Client: Which surface of the target does the binder cover? The target is a bacterial CBS domain-containing protein, with this sequence: MELKEIMKSPVITVNKDATIKECGDILEKHVINGAPVVDDDRVVGVITRADIFKSILPRYPEIFKDERSLSNLEYIKERISKVTRLKVTEVMGSPAMTLDQDTPVCKAGSILILRKIKQMPIMKDDQLVGIVTLTDIFRFVMKTAGQN

The starting design is this 73-residue minibinder: MTLEELYAVAMSLANDVIEVAFEEDVEFEEVEEAFETILRLISKYATKEQLKEIGKELESILENLREEIEARQ

Structure prediction before any mutation:
């Protein structure tokens, strides 16, 4: 059982030069939680809604400097405005790691576990052909094991 | 799920993690964290007793691995 049998395809991508606003619009339009970030045909990372949300939250030292930081609507609006103008490459998960579509599912699961990766772009040679999540891999593995 | 089914999944993932770790010179602490992740993922399908049994085996594997890695350094 290989990744090409469980991967999600076709893959919606985000250009490396896109802003977070543009990325958010793409994710909403396609009703997806994340997408590969590409430079032409080359995968350079993965961006998720969680990455964007984390970028809006103040950093640890900022929280201690301003008691109102999380409870102040104006502060949050200001953070949202700043973050939406950033480039996806400033927020995305990197380095970009990919796996070949012929990778065995259990091996892929172990790689994602070891590398702490939740979403993985899947390649056929140099072509982006799909995406998998650790959750989908593990759910498939457990379903298969329970059928015996 | 039966203990045997859960055990097979856990050991298959653990073995593959170890294989990748040796191929890529990954630190022991990262393998240890990976085994903790395996247990967390399995916990959704396992009873407390099943999880304890599998965790005990994974811990034994980690101890042997620690000794092997230290011998190579």
């Amino acid at each position: 059982m290989e990744l090409k049998e469980i991967m999600k395809s076709p893959v919606i991508t985000v250009n490396k030069d896109a802003t977070i606003k543009e990325c958010g619009d793409i994710l909403e339009k396609h009703v997806i939680n994340g997408a590969p970030v590409v430079d032409d045909d080359r995968v350079v990372g993965v961006i998720t809604r969680a990455d964007i949300f984390k970028s809006i939250l103040p950093r640890y030292p900022e929280i201690f400097k301003d008691e109102r930081s999380l409870s102040n609507l104006e502060y949050i609006k200001e953070r949202i405005s700043k973050v939406t103008r950033l480039k996806v490459t400033e927020v995305m998960g990197s380095p970009a790691m990919t796996l070949d579509q012929d990778t065995p599912v259990c091996k892929a699961g172990s790689i994602l576990i070891l590398r702490k990766i939740k979403q993985m772009p899947i390649m056929k040679d140099d072509q982006l052909v799909g995406i998998v999540t650790l959750t989908d891999i593990f759910r498939f593995v457990m379903k298969t094991a329970g059928q015996n | 799920m039966t203990l045997e089914e859960l055990y097979a999944v856990a050991m298959s993932l653990a073995n593959d993690v170890i294989e990748v770790a040796f191929e890529e010179d990954v630190e022991f602490e990262e393998v240890e964290e990976a085994f903790e992740t395996i247990l967390r993922l399995i916990s959704k399908y396992a009873t407390k007793e099943q999880l304890k049994e599998i965790g005990k085996e994974l811990e034994s594997i980690l101890e042997n691995l620690r000794e092997e890695i230290e011998a190579r350094q």

Consultant: The binder's first two helices cover a largely greasy, helical surface. One part holds the target's Ser110, Ile113 and Leu114, bordered by positively charged Arg115 and Lys116; another holds Phe138, Val141 and Met142. All structures and binding effects here are computed predictions, not measurements.

Client: What does Ser12Ile do, in the binder's first helix?

Consultant: Predicted binding is far weaker. The binder's Ser12 only grazes the target's Cys106, and the mutant has no reliable placement on the target. A bulky, branched side chain may not fit there.

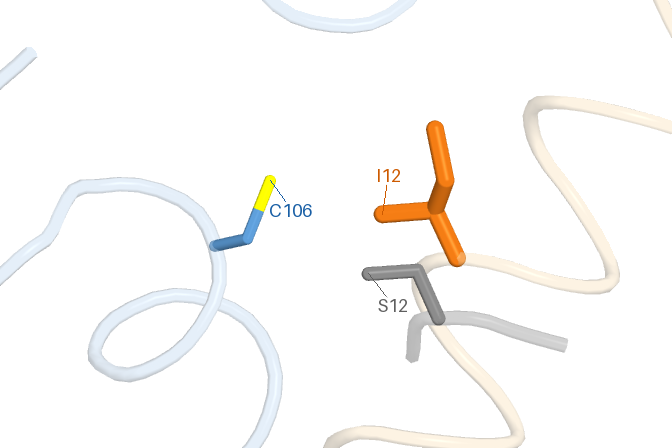
Ser12Ile beside the target's Cys106, with the old side chain gray, the new one orange and target residues blue. Throughout, dashed lines are the polar contacts of just the one model drawn; the text counts only contacts that most of the models share.

Client: And Glu5Val in the first helix, with Ile42Thr in the second?

Consultant: Predicted binding is about unchanged, so the starting design remains our baseline. Val5 rests against the target's Ala145 and Gly146, which glutamate only brushed, while the smaller, polar Thr42 loses most of isoleucine's contact with the target's Phe138. A gain and a loss may cancel.

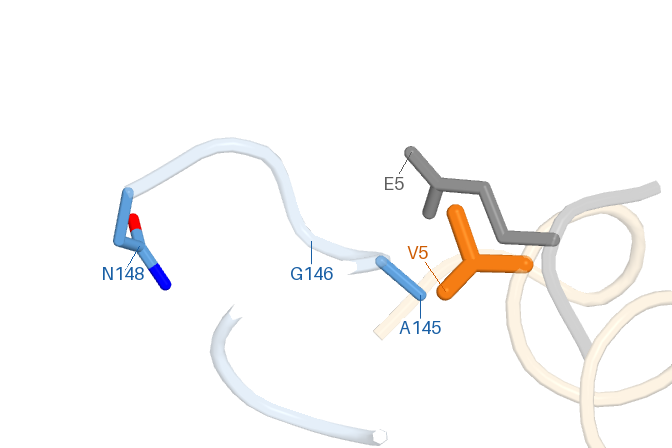
Glu5Val with the target's Ala145, Gly146 and Asn148.

Client: What about Ala34Glu, in the second helix?

Consultant: This mutant is a much poorer predicted binder. The binder's Ala34 sits against the target's Leu114, and with glutamate no dependable complex emerges. A longer, charged side chain probably suits that close, greasy spot badly.

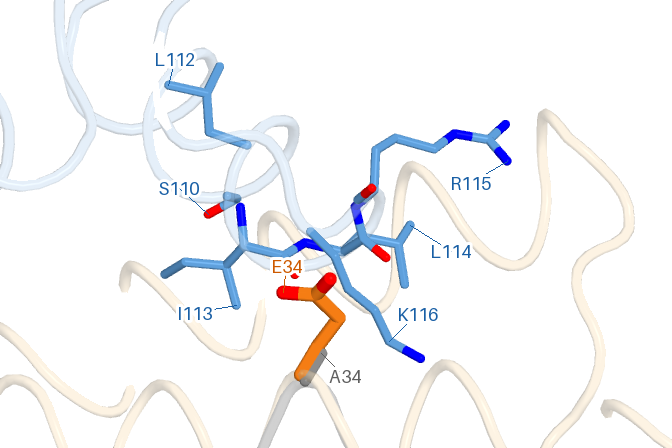
Ala34Glu laid onto the earlier design's pose, near the target's Ile113, Leu114 and Arg115.

Client: How does Ala21Phe fare with Leu41Phe, one in each of those helices?

Consultant: The pair is predicted to diminish binding sharply. The binder's Ala21 lies at the edge of the target's Leu114, and Leu41 nestles against the target's Ile113 and Phe138. The mutant's position is uncertain; either ring could crowd the interface.

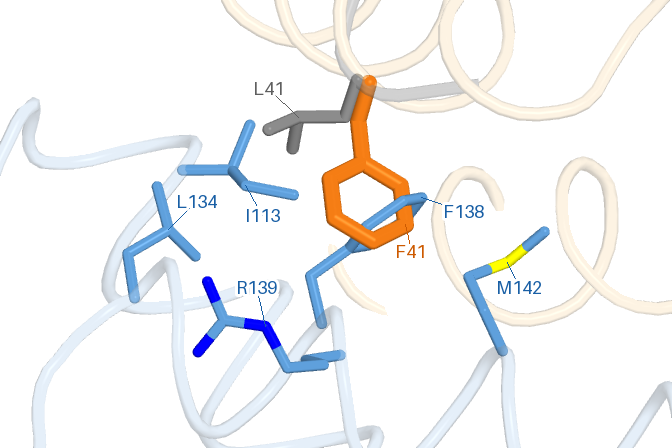
Leu41Phe laid onto the earlier design's pose, near the target's Ile113, Leu134 and Phe138.

Client: What of Ala8Ser in the first helix, with Asp25Gly in the loop after it?

Consultant: This is a better predicted binder, and it becomes the baseline. Neither position keeps steady contact with the target, before or after. The binder's Glu33 now leans against the target's Lys116, its salt-bridge partner. Glycine might ease the turn between helices, but the contacts don't really explain the gain or separate the swaps.

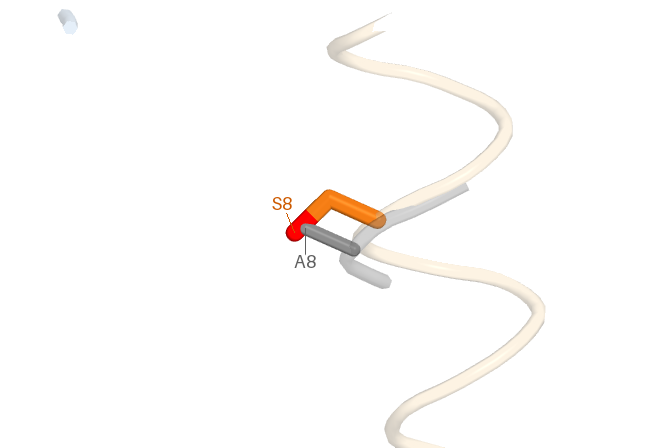
Ala8Ser, with no target residue close enough to be drawn.

Client: And Thr37Phe with Tyr45Arg, both in the second helix?

Consultant: Predicted binding is much weaker. In the baseline, Thr37 meets the target's Ile113, and Tyr45 lies over the target's Phe138 and Met142. The mutant finds no convincing fit. Extra bulk at 37 could be responsible, as could trading an aromatic ring for a charge at 45.

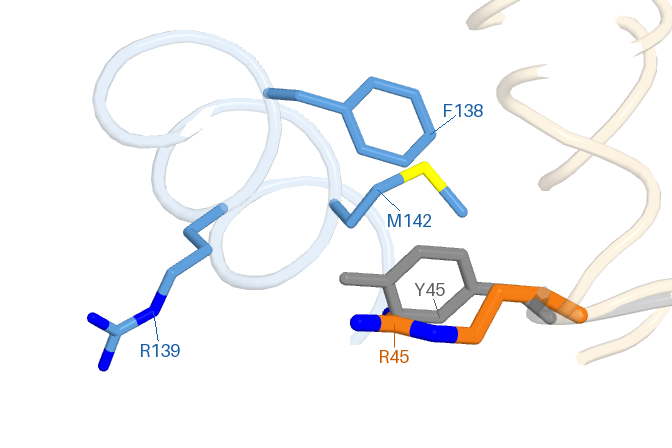
Tyr45Arg with the target's Phe138, Arg139 and Met142.

Client: What happens with Val20Thr, in the first helix?

Consultant: It is predicted to boost binding greatly, and joins the baseline. Valine contacts the target's Ile111 and Leu114. Threonine has nearly the same shape, but a hydroxyl replaces one methyl: it gives up Ile111, keeps Leu114 and hydrogen-bonds to the target's Lys107 and Ser110. The binder's Val17 also gains contact with the target's Ile113. Threonine seems well matched to this boundary between polar and greasy surface.

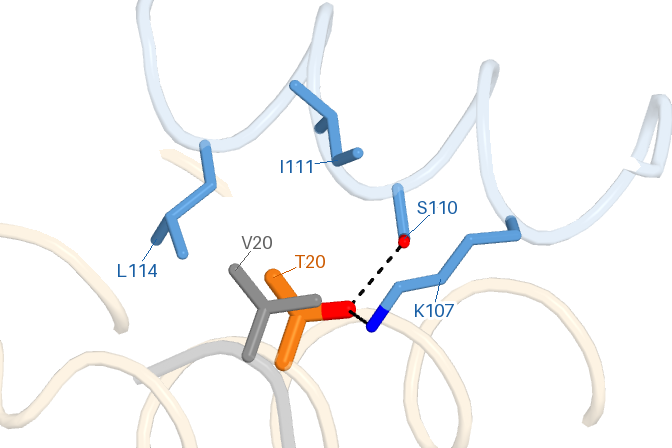
Val20Thr with the target's Lys107, Ser110, Ile111 and Leu114.

Client: How about Asp16Phe in the first helix, with Val31Thr in the second?

Consultant: That makes a poorer predicted binder. Asp16 just skims the target's Cys106 and Ser110, whereas phenylalanine presses against Cys106 and Lys107. Position 31 stays marginal to the target's Leu114, and the binder's Ile38 loses the target's Ile113. The ring may gain its contact at the expense of the fit elsewhere, though either swap could be the cause.

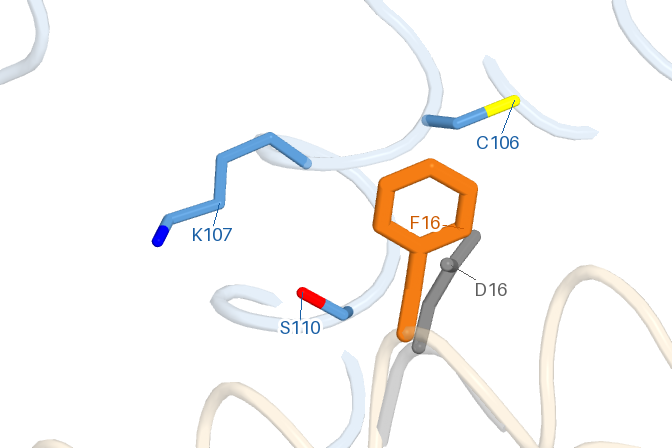
Asp16Phe with the target's Cys106, Lys107 and Ser110.

Client: And Asp16Val alone?

Consultant: Predicted binding is weaker. Valine sits more snugly than aspartate against the target's Cys106 and Ser110. However, the binder's Val17 shifts from the target's Ile113 to Leu114, Val26 loses Leu114, and Ile38 loses Ile113. A greasy residue here may nudge the binder out of position, and it removes a negative charge near the target's Lys107.

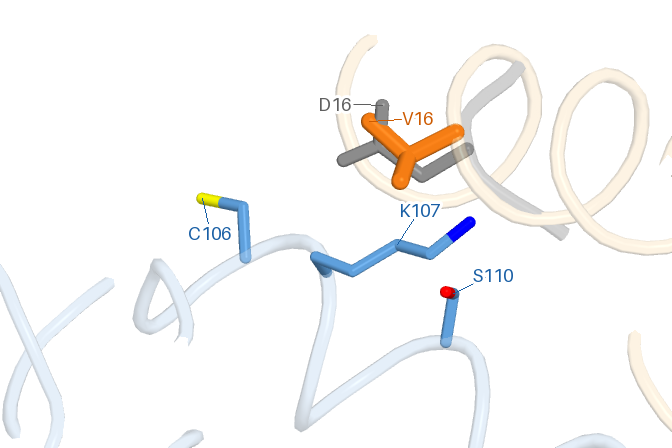
Asp16Val with the target's Cys106, Lys107 and Ser110.

Client: What does Leu13Val do with Asp16Leu, a helical turn away?

Consultant: Together they are predicted to diminish binding. Leu13 reaches the target's Phe138, which the shorter valine scarcely does. Leu16 makes firmer contact than aspartate with the target's Cys106, but the binder's Val17 again loses Ile113. Lost reach and a greasy position 16 are both plausible causes.

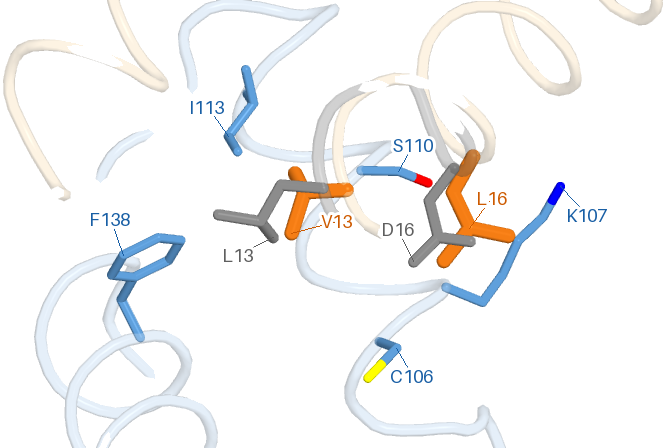
Asp16Leu and Leu13Val with the target's Cys106, Ser110, Ile113 and Phe138.

Client: What about Glu5Lys with Ala21Ile, both in the first helix?

Consultant: The mutant is a far poorer predicted binder, with no trustworthy arrangement on the target. In the baseline, Glu5 is only lightly against the target's Ala145 and Gly146, while Ala21 now sits directly on Leu114. Isoleucine may be too large for that space, but the charge reversal could also matter.

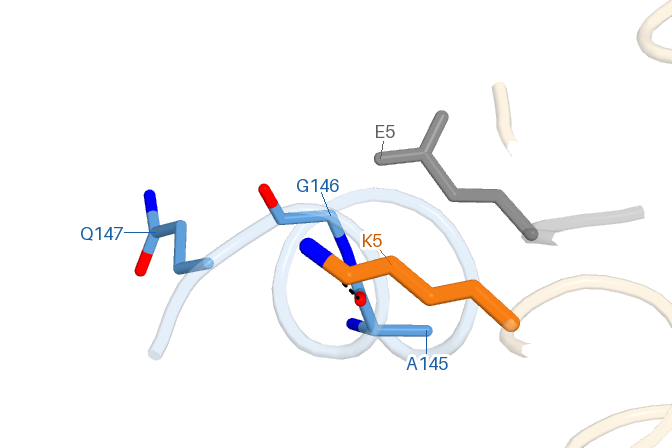
Glu5Lys with the target's Ala145, Gly146 and Gln147.

Client: And Ala21Leu with Leu41Ala?

Consultant: Predicted binding is far weaker, and the complex is poorly defined. Leucine adds bulk where Ala21 meets the target's Leu114, while alanine removes the side chain that spans the target's Ile113, Leu134 and Phe138. Crowding, a cavity or both could explain it. Each enlargement at 21 so far comes with another swap, so its own cost is unknown.

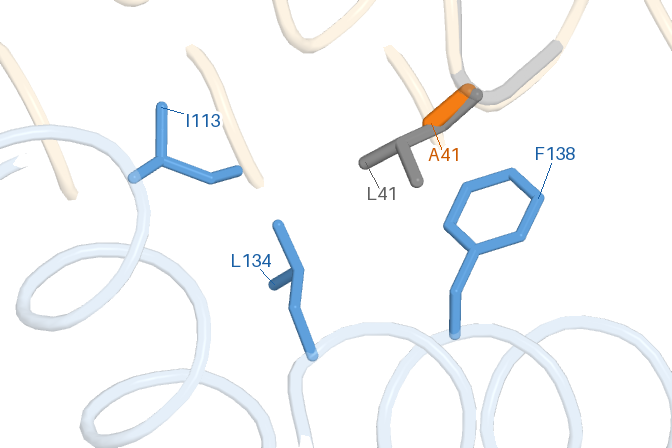
Leu41Ala with the target's Ile113, Leu134 and Phe138.

Client: How does Glu5Phe fare with Val26Ala, in the connecting loop?

Consultant: Predicted binding is stronger, and both swaps enter the baseline. Where glutamate made glancing contact, Phe5 covers the target's Met142, Ala145 and Gly146. Ala26 keeps valine's contact with the target's Leu114. The binder's Glu30 gains a salt bridge to Arg115, and Leu13 takes over from Val9 in touching the target's Val141. A flat ring plausibly suits the shallow surface around alanine and glycine, but the credit belongs to the pair.

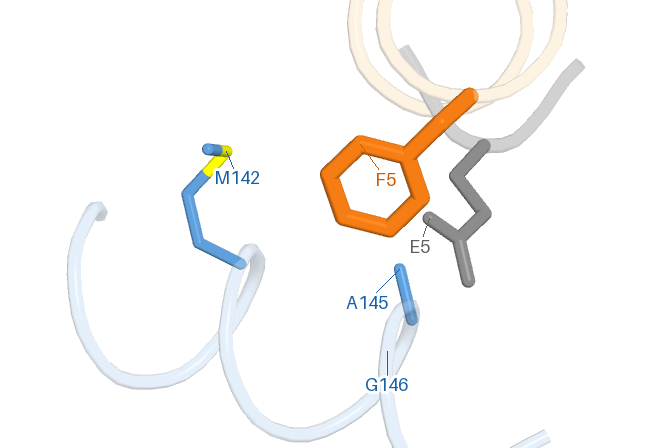
Glu5Phe with the target's Met142, Ala145 and Gly146.

Client: What does Leu13Phe do?

Consultant: It is predicted to diminish binding. Phenylalanine retains leucine's contacts with the target's Phe138 and Val141 and adds Ile113, so the contacts alone don't account for the result. Perhaps the rigid ring fits less comfortably than leucine.

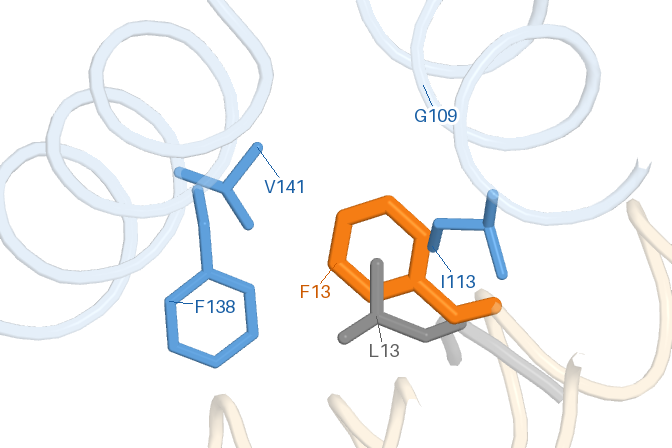
Leu13Phe with the target's Ile113, Phe138 and Val141.

Client: And Asp16Ile with Glu30Met, in the second helix?

Consultant: This is a poorer predicted binder. Ile16 lies closer than aspartate against the target's Cys106 and Ser110. Met30 touches the target's Leu114 and Arg115 but cannot form glutamate's salt bridge, and the binder's Leu13 loses Val141. Greasy contact may be a poor trade for either acidic residue.

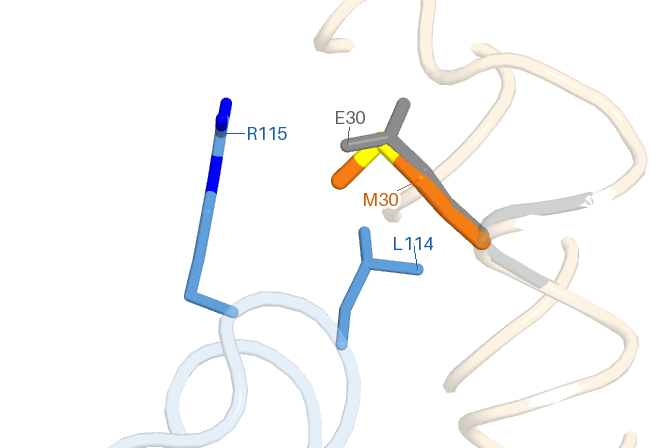
Glu30Met with the target's Leu114 and Arg115.

Client: What about Thr20Leu?

Consultant: Predicted binding is weaker. Leucine contacts the target's Ser110, Ile111 and Leu114, but threonine's hydrogen bonds to Lys107 and Ser110 are gone. The binder's Ala21 also loses Leu114, and Leu13 loses Val141. With the valine comparison, this suggests that the hydroxyl matters more here than greasy bulk.

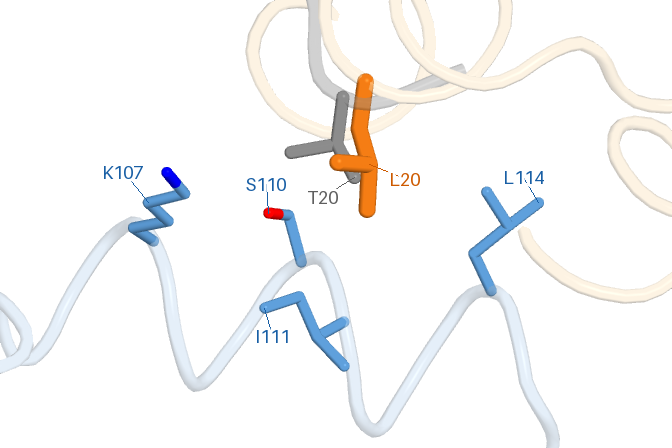
Thr20Leu with the target's Lys107, Ser110, Ile111 and Leu114.

Client: And Ile42Thr with Asn64Asp, in the third helix?

Consultant: The combination is predicted to diminish binding. Thr42 again gives up most of isoleucine's contact with the target's Phe138, and position 64 has no lasting target contact in either form. The binder's Leu6 gains Met142 while Leu13 loses Val141. Thinner cover on Phe138 is a likely cause, perhaps offset earlier by Glu5Val, though Asn64Asp could act indirectly.

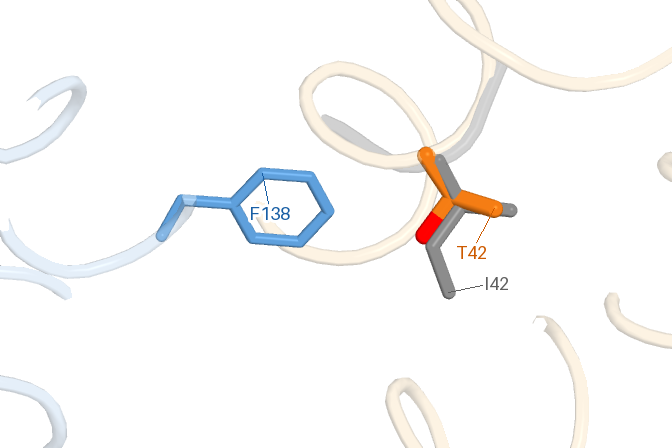
Ile42Thr with the target's Phe138.

Client: Which design comes out best overall?

Consultant: The baseline carrying Glu5Phe, Ala8Ser, Val20Thr, Asp25Gly and Val26Ala. It is a far better predicted binder than the starting design, with a confidently modelled interface. Its sequence is: MTLEFLYSVAMSLANDVIETAFEEGAEFEEVEEAFETILRLISKYATKEQLKEIGKELESILENLREEIEARQ

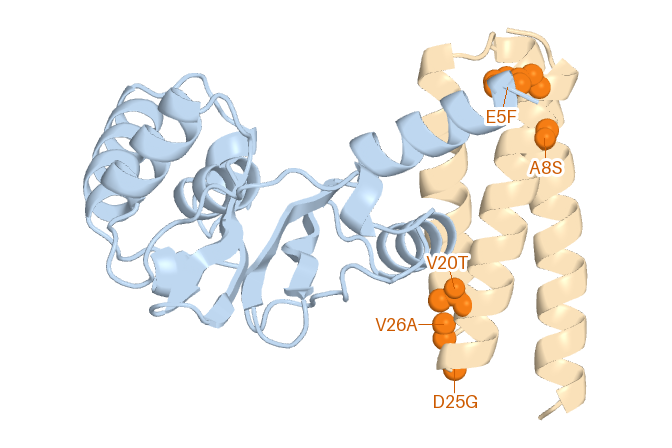
The whole final complex, with the target pale blue, the binder pale orange and side chains that differ from the start as orange spheres.

Client: So what does this target want from a binder?

Consultant: The predictions favor a closely fitted greasy core. The binder's Leu13, Val17, Ile38, Leu41, Ile42 and Tyr45, with Thr37, cover the target's Ile113, Phe138 and their neighbors. Small alanines at 21, 26 and 34 meet the target's Leu114, and Phe5 extends the cover across Met142 to Gly146.

At the polar rim, they favor threonine at binder position 20, the clearest single gain, hydrogen-bonded to the target's Lys107 and Ser110. The binder's glutamates pair with the target's positive charges: Glu23 with Lys107, Glu24 and Glu30 with Arg115, and Glu33 with Lys116.

They disfavor isoleucine at binder position 12, phenylalanine at 13, glutamate at 34, and greasy residues at 16 or 20. On evidence from paired swaps only, they also caution against enlarging 21 or 37, resizing 41, shortening 13 or 42, and replacing Glu30 or Tyr45. Added contact alone often fails to strengthen predicted binding; size and polarity appear to need matching at each spot.